# A Nanobody on the Helical Face of O67189

The surface that this nanobody covered on its target, the protein with UniProt accession O67189, was built mostly from helices. Nonpolar side chains lay among lysines and an arginine, with short strands along one edge. All structures and changes in binding described here came from computation, not experiment.

Target sequence: METTIFQFQKTFFTKPPKERVFVLHGEEQYLIRTFLSKLKEKYGENYTVLWGDEISEEEFYTALSETSIFGGSKEKAVVIYNFGDFLKKLGRKKKEKERLIKVLRNVKSNYVFIVYDAKLQKQELSSEPLKSVASFGGIVVANRLSKERIKQLVLKKFKEKGINVENDALEYLLQLTGYNLMELKLEVEKLIDYASEKKILTLDEVKRVAFSVSENVNVFEFVDLLLLKDYEKALKVLDSLISFGIHPLQIMKILSSYALKLYTLKRLEEKGEDLNKAMESVGIKNNFLKMKFKSYLKANSKEDLKNLILSLQRIDAFSKLYFQDTVQLLRDFLTSRLEREVVKNTSHGG

Starting nanobody: QVQLQESGGGLVQPGGSLRLSCAASGFTFSSYDMSWVRQAPGEGREWVSSISDSGGYTYYADSVKGRFTIARDNVKNTLYLLMDSLKSDDTAVYYCAREDFGWDYESYFDYWGQGTQVTVSS

Residues are numbered sequentially along each chain, not by an antibody scheme. Each mutant was built on and compared with the baseline, the best design up to that point.

## Around the target's Arg149 and Lys10

The mutant combining D33E, D100E and E106T was predicted to bind more weakly than the starting design. The binder's Asp100, in CDR3, had formed a salt bridge with target Arg149, which Asp33 in CDR1 only grazed; binder Glu106 had no stable partner. Lengthening an acid may have spoiled the bridge's geometry, but the mutant could not be placed reliably, leaving the cause uncertain.

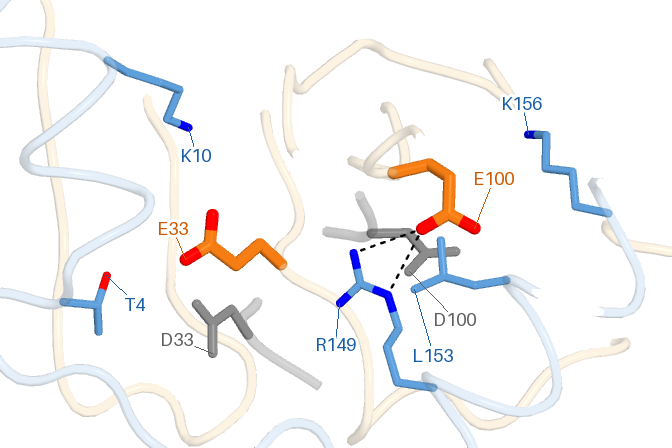
D100E and D33E are shown with old side chains in gray, new ones in orange, and target Thr4, Lys10, Arg149, Leu153 and Lys156 in blue. Only one of the repeated predictions is pictured each time, with dashes for its possible hydrogen bonds; the text follows the consensus of the predictions, so the two can differ.

Together, E106S, S107G and Y111H were predicted to diminish binding. Of these CDR3 residues, only Ser107 had made steady contact, against target Lys10. Glycine might have loosened the loop, though no dependable model of the complex emerged to show it.

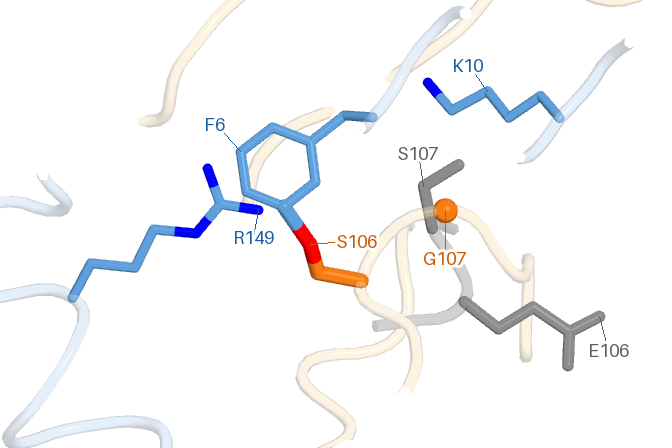
E106S and S107G appear with target Phe6, Lys10 and Arg149.

S107A alone left predicted binding about the same and was not kept. Without its hydroxyl, the side chain rested on target Phe6 instead of Lys10, and the nanobody shifted. Its Asp33 gained a salt bridge to target Arg149, while its Tyr57 lost contact with target Glu2, Thr3 and Thr4, so gains and losses may have cancelled.

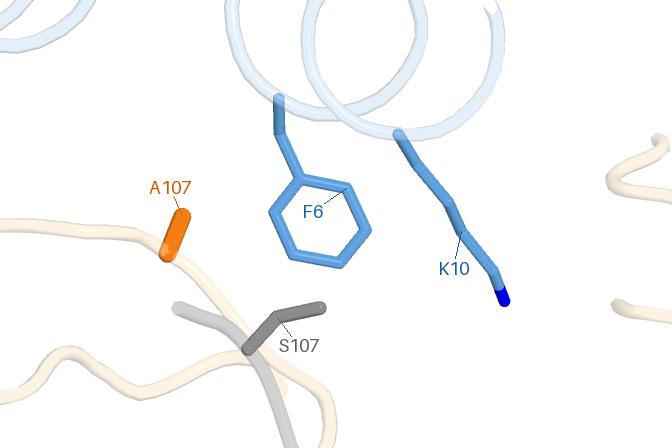
S107A is shown beside target Phe6 and Lys10.

## The nonpolar patches under CDR3

With S50Y, Y105F and E106T, the nanobody was predicted to bind far more tightly, and this mutant became the baseline. In CDR2, where serine had made no lasting contact, Tyr50 lay against target Thr4 and Gln7 and hydrogen-bonded to Thr4. The binder's Phe105 kept the tyrosine's contacts with target Phe6, Tyr30, Leu31 and Thr34, adding Leu153, Leu181 and a backbone hydrogen bond to Gln9. Its Thr106 formed a new hydrogen bond to target Lys38.

Shedding a hydroxyl plausibly suited the leucine-rich patch, but none of the three mutations could be credited separately.

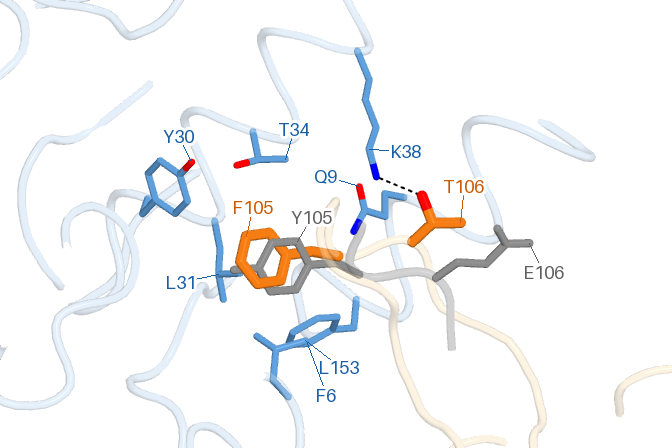
Y105F and E106T are drawn with target Phe6, Gln9, Tyr30, Leu31, Thr34, Lys38 and Leu153.

A mutant carrying Y50S, T58N, Y59G, F105M and T106Q was predicted to bind worse. In CDR2, Ser50 hydrogen-bonded to target Lys10 but gave up Thr4 and Gln7, Asn58 lost a faint contact with target Glu2, and Gly59 surrendered the tyrosine's packing against target Met1 and Gln7. In CDR3, Gln106 preserved the bond to target Lys38, whereas Met105 no longer reached target Leu153 or Leu181. Removing three aromatic rings probably cost too much packing.

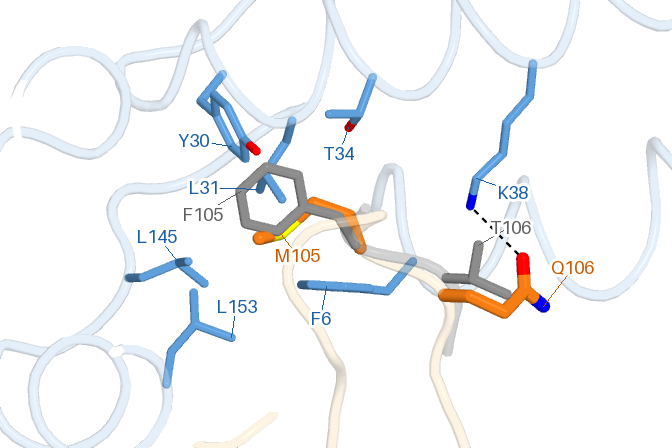
F105M and T106Q appear with target residues including Phe6, Tyr30, Leu31, Lys38 and Leu153.

The combination of D33Y, Y50N, Y59R and W103I was predicted to diminish binding greatly. The binder's Trp103 had spread across target Leu153, Val154, Lys157, Lys185 and Val188, a span that isoleucine would struggle to cover. Two contacting CDR2 tyrosines disappeared as well, however, and without a trustworthy pose the loss could not be apportioned.

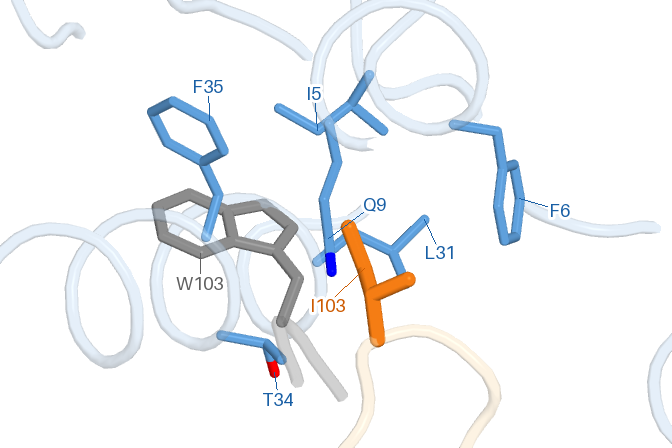
W103I is shown with target Ile5, Phe6, Gln9, Leu31, Thr34 and Phe35, with the old binder laid onto the new pose.

## The flanks of CDR3

G102D, F109H and Y111H made little difference to predicted binding, and the baseline stood. Binder positions 102 and 109 still only brushed target Leu153 and Lys10, respectively, and position 111 remained unengaged. The binder's Asp100 lost salt bridges to target Arg149 and Lys156, perhaps partly offset by a new backbone hydrogen bond between its Glu99 and that arginine.

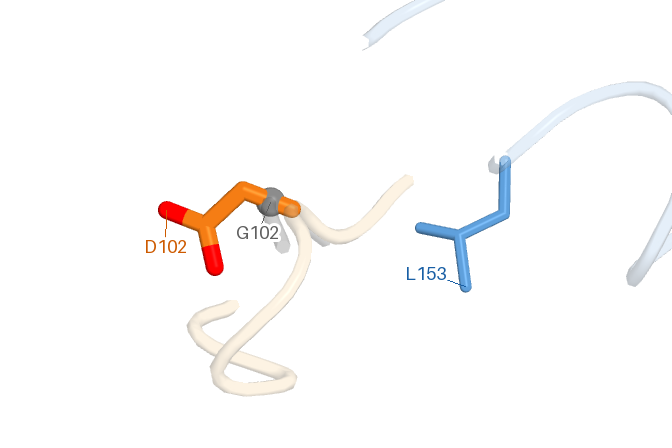
G102D is drawn beside target Leu153.

The mutant with Y32H, G102D, S107A, Y108T and Y111H was predicted to bind slightly better, and all five mutations were carried forward. The binder's Ala107 settled against target Phe6 and Lys10, which serine had only skimmed, and its Asp104 gained a salt bridge to target Lys185. His32 in CDR1 kept the contact with target Arg149, binder Thr108 lost the tyrosine's hydrogen bond to target Lys156, and binder positions 102 and 111 stayed peripheral. Alanine's packing may have helped here, although S107A alone had been neutral in the starting design.

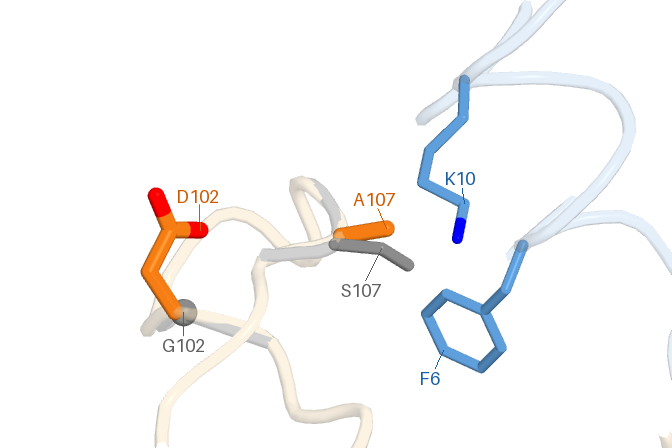
S107A and G102D appear with target Phe6 and Lys10.

## CDR2 and the strand edge

When H32Y, D33Y and Y57E were introduced, the nanobody was predicted to bind far more weakly. Its Tyr57 had covered target Glu2, Thr3, Thr4 and Val141; glutamate instead formed a salt bridge with target Lys119. The new CDR1 tyrosines made only glancing contacts, while binder Ser31 let go of target Arg149 and binder Tyr50 lost its hydrogen bond to target Thr4.

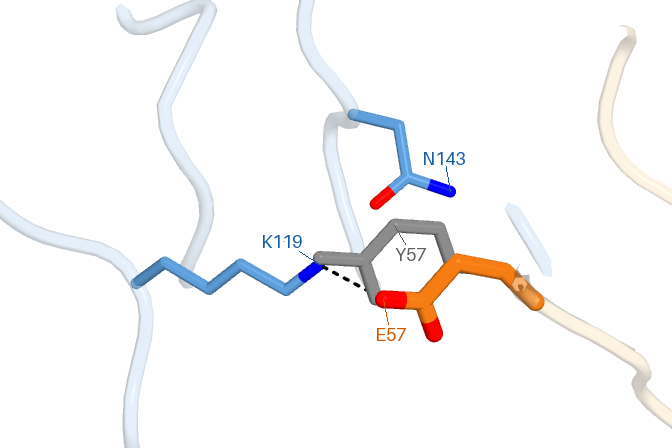
Y57E is shown with target Lys119 and Asn143, with the old binder superimposed on the new pose.

H32Y and Y57E, with Asp33 left intact, were also predicted to diminish binding sharply. The binder's Glu57 paired with target Lys119 and Asn143, and its Tyr32 maintained packing on target Arg149, yet the same Ser31 and Tyr50 contacts vanished. Because Tyr32 had served in earlier baselines, Y57E was the likelier cause.

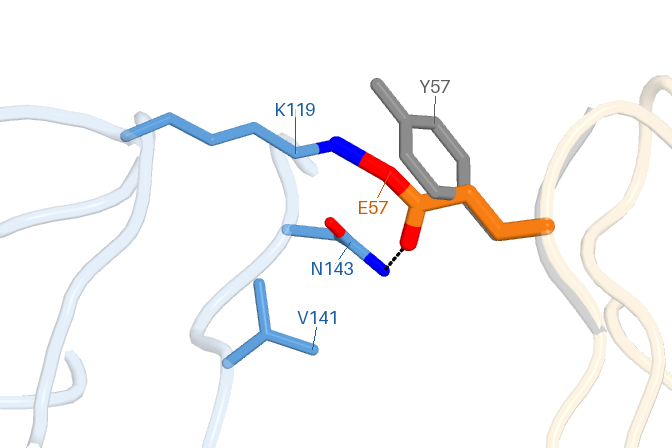
Y57E appears with target Lys119, Val141 and Asn143, with the old binder overlaid on the new pose.

Pairing Y57E with D104E gave a mutant predicted to bind worse. The binder's Glu57 again turned to target Lys119 and Asn143, and its Ser31 again released target Arg149. Its Glu104 retained the aspartate's links to target Lys38 and Lys185 but approached the negatively charged Glu189. A salt bridge at position 57 seemed a poor exchange for a ring lying across the strands.

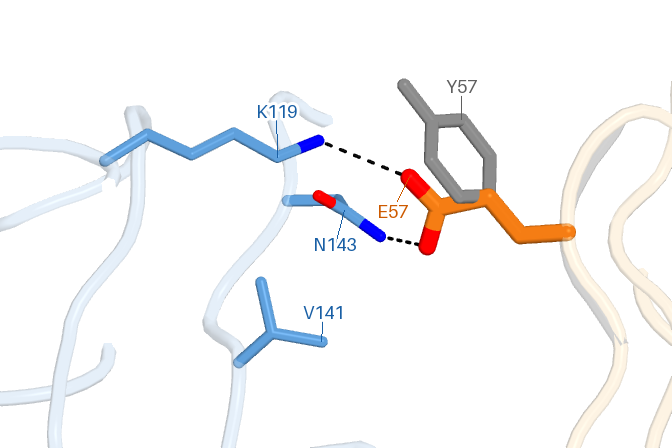
Y57E is drawn near target Lys119, Val141 and Asn143, with the old binder fitted onto the new pose.

Y59W on its own was predicted to diminish binding. The tryptophan kept the tyrosine's contacts with target Met1 and Gln7 and added Thr3 and Thr11. This broader footprint did not explain the result.

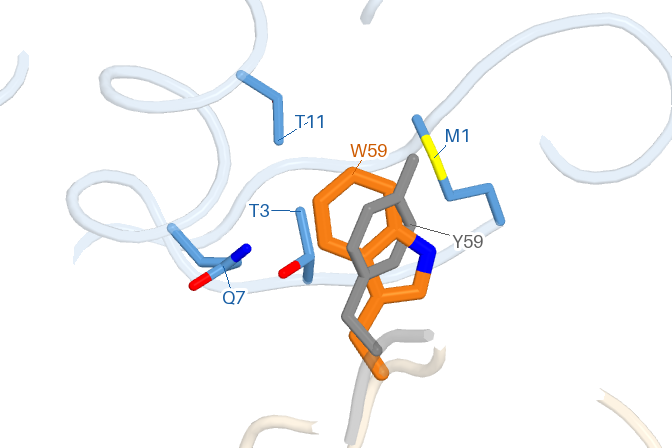
Y59W is shown among target Met1, Thr3, Gln7 and Thr11.

## The middle of CDR3

By itself, D104E was predicted to boost binding, and it entered the baseline. Glutamate preserved the backbone hydrogen bond to target Lys38 and the salt bridge to Lys185, despite lying near Glu189. The binder's Ala107 gained a backbone hydrogen bond to target Gln9, while its Thr106 lost the bond to target Lys38. The extra methylene may have let the loop settle without breaking the bridge. This result also pointed to Y57E as the liability when the two were paired.

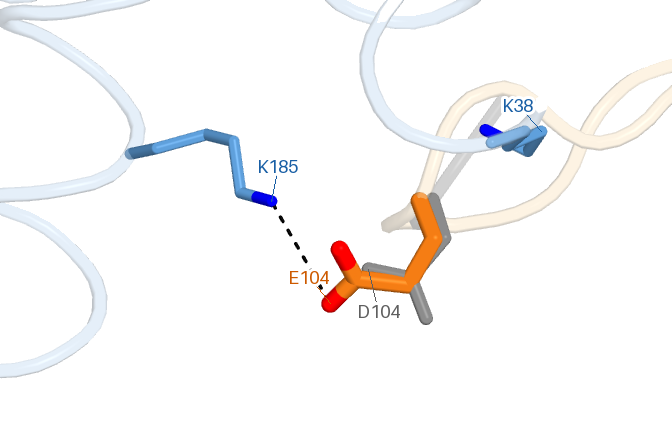
D104E appears with target Lys38 and Lys185.

The F105I mutant was predicted to bind much more weakly. Isoleucine kept target Phe6 and Leu31 but exchanged packing on Tyr30, Leu153 and Leu181 for Gln9, Thr34 and Phe35. The binder's Ser31 and His32 also came away from target Arg149. Hydrophobicity alone was apparently insufficient, the shorter, branched side chain lacking the ring's reach.

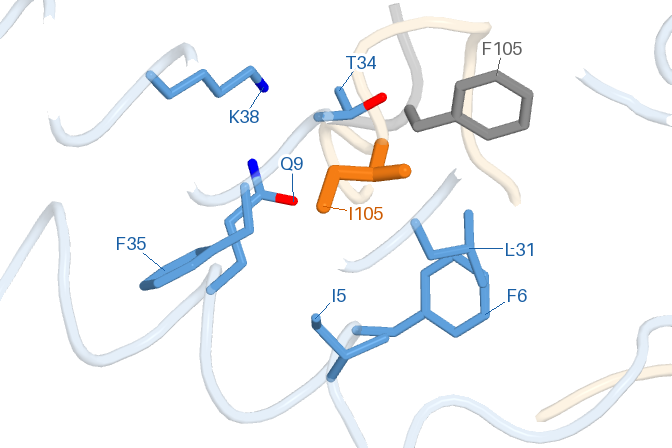
F105I is drawn with target Ile5, Phe6, Gln9, Leu31, Thr34, Phe35 and Lys38.

## The interface as a whole

The best design carried Y32H, S50Y, G102D, D104E, Y105F, E106T, S107A, Y108T and Y111H. Its interface was modelled with confidence, and it was predicted to bind far more tightly than the starting nanobody.

Final nanobody: QVQLQESGGGLVQPGGSLRLSCAASGFTFSSHDMSWVRQAPGEGREWVSYISDSGGYTYYADSVKGRFTIARDNVKNTLYLLMDSLKSDDTAVYYCAREDFDWEFTATFDHWGQGTQVTVSS

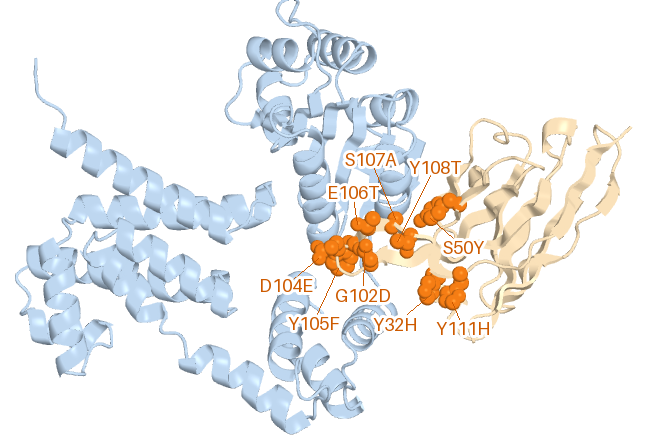
The final complex is shown with the target in pale blue, the binder in pale orange, and side chains that differ from the start as orange spheres.

The predictions favored a binder with an aromatic CDR3 core: Phe105 on the target's Phe6 and nearby leucines, Trp103 across target Leu153 and Val188, and Phe101, which was never varied, alongside. Binder acids met the surrounding positive charges, with Glu99 at target Lys10, Asp100 at target Arg149 and Lys156, and glutamate in preference to aspartate at position 104, facing target Lys185. A small residue suited binder position 107, while its Tyr50, Tyr57 and Tyr59 covered the target's N-terminal edge and its Ser31 and His32 held target Arg149.

The predictions disfavored isoleucine at binder position 105, glutamate at 57 and tryptophan at 59, even though each made new contacts.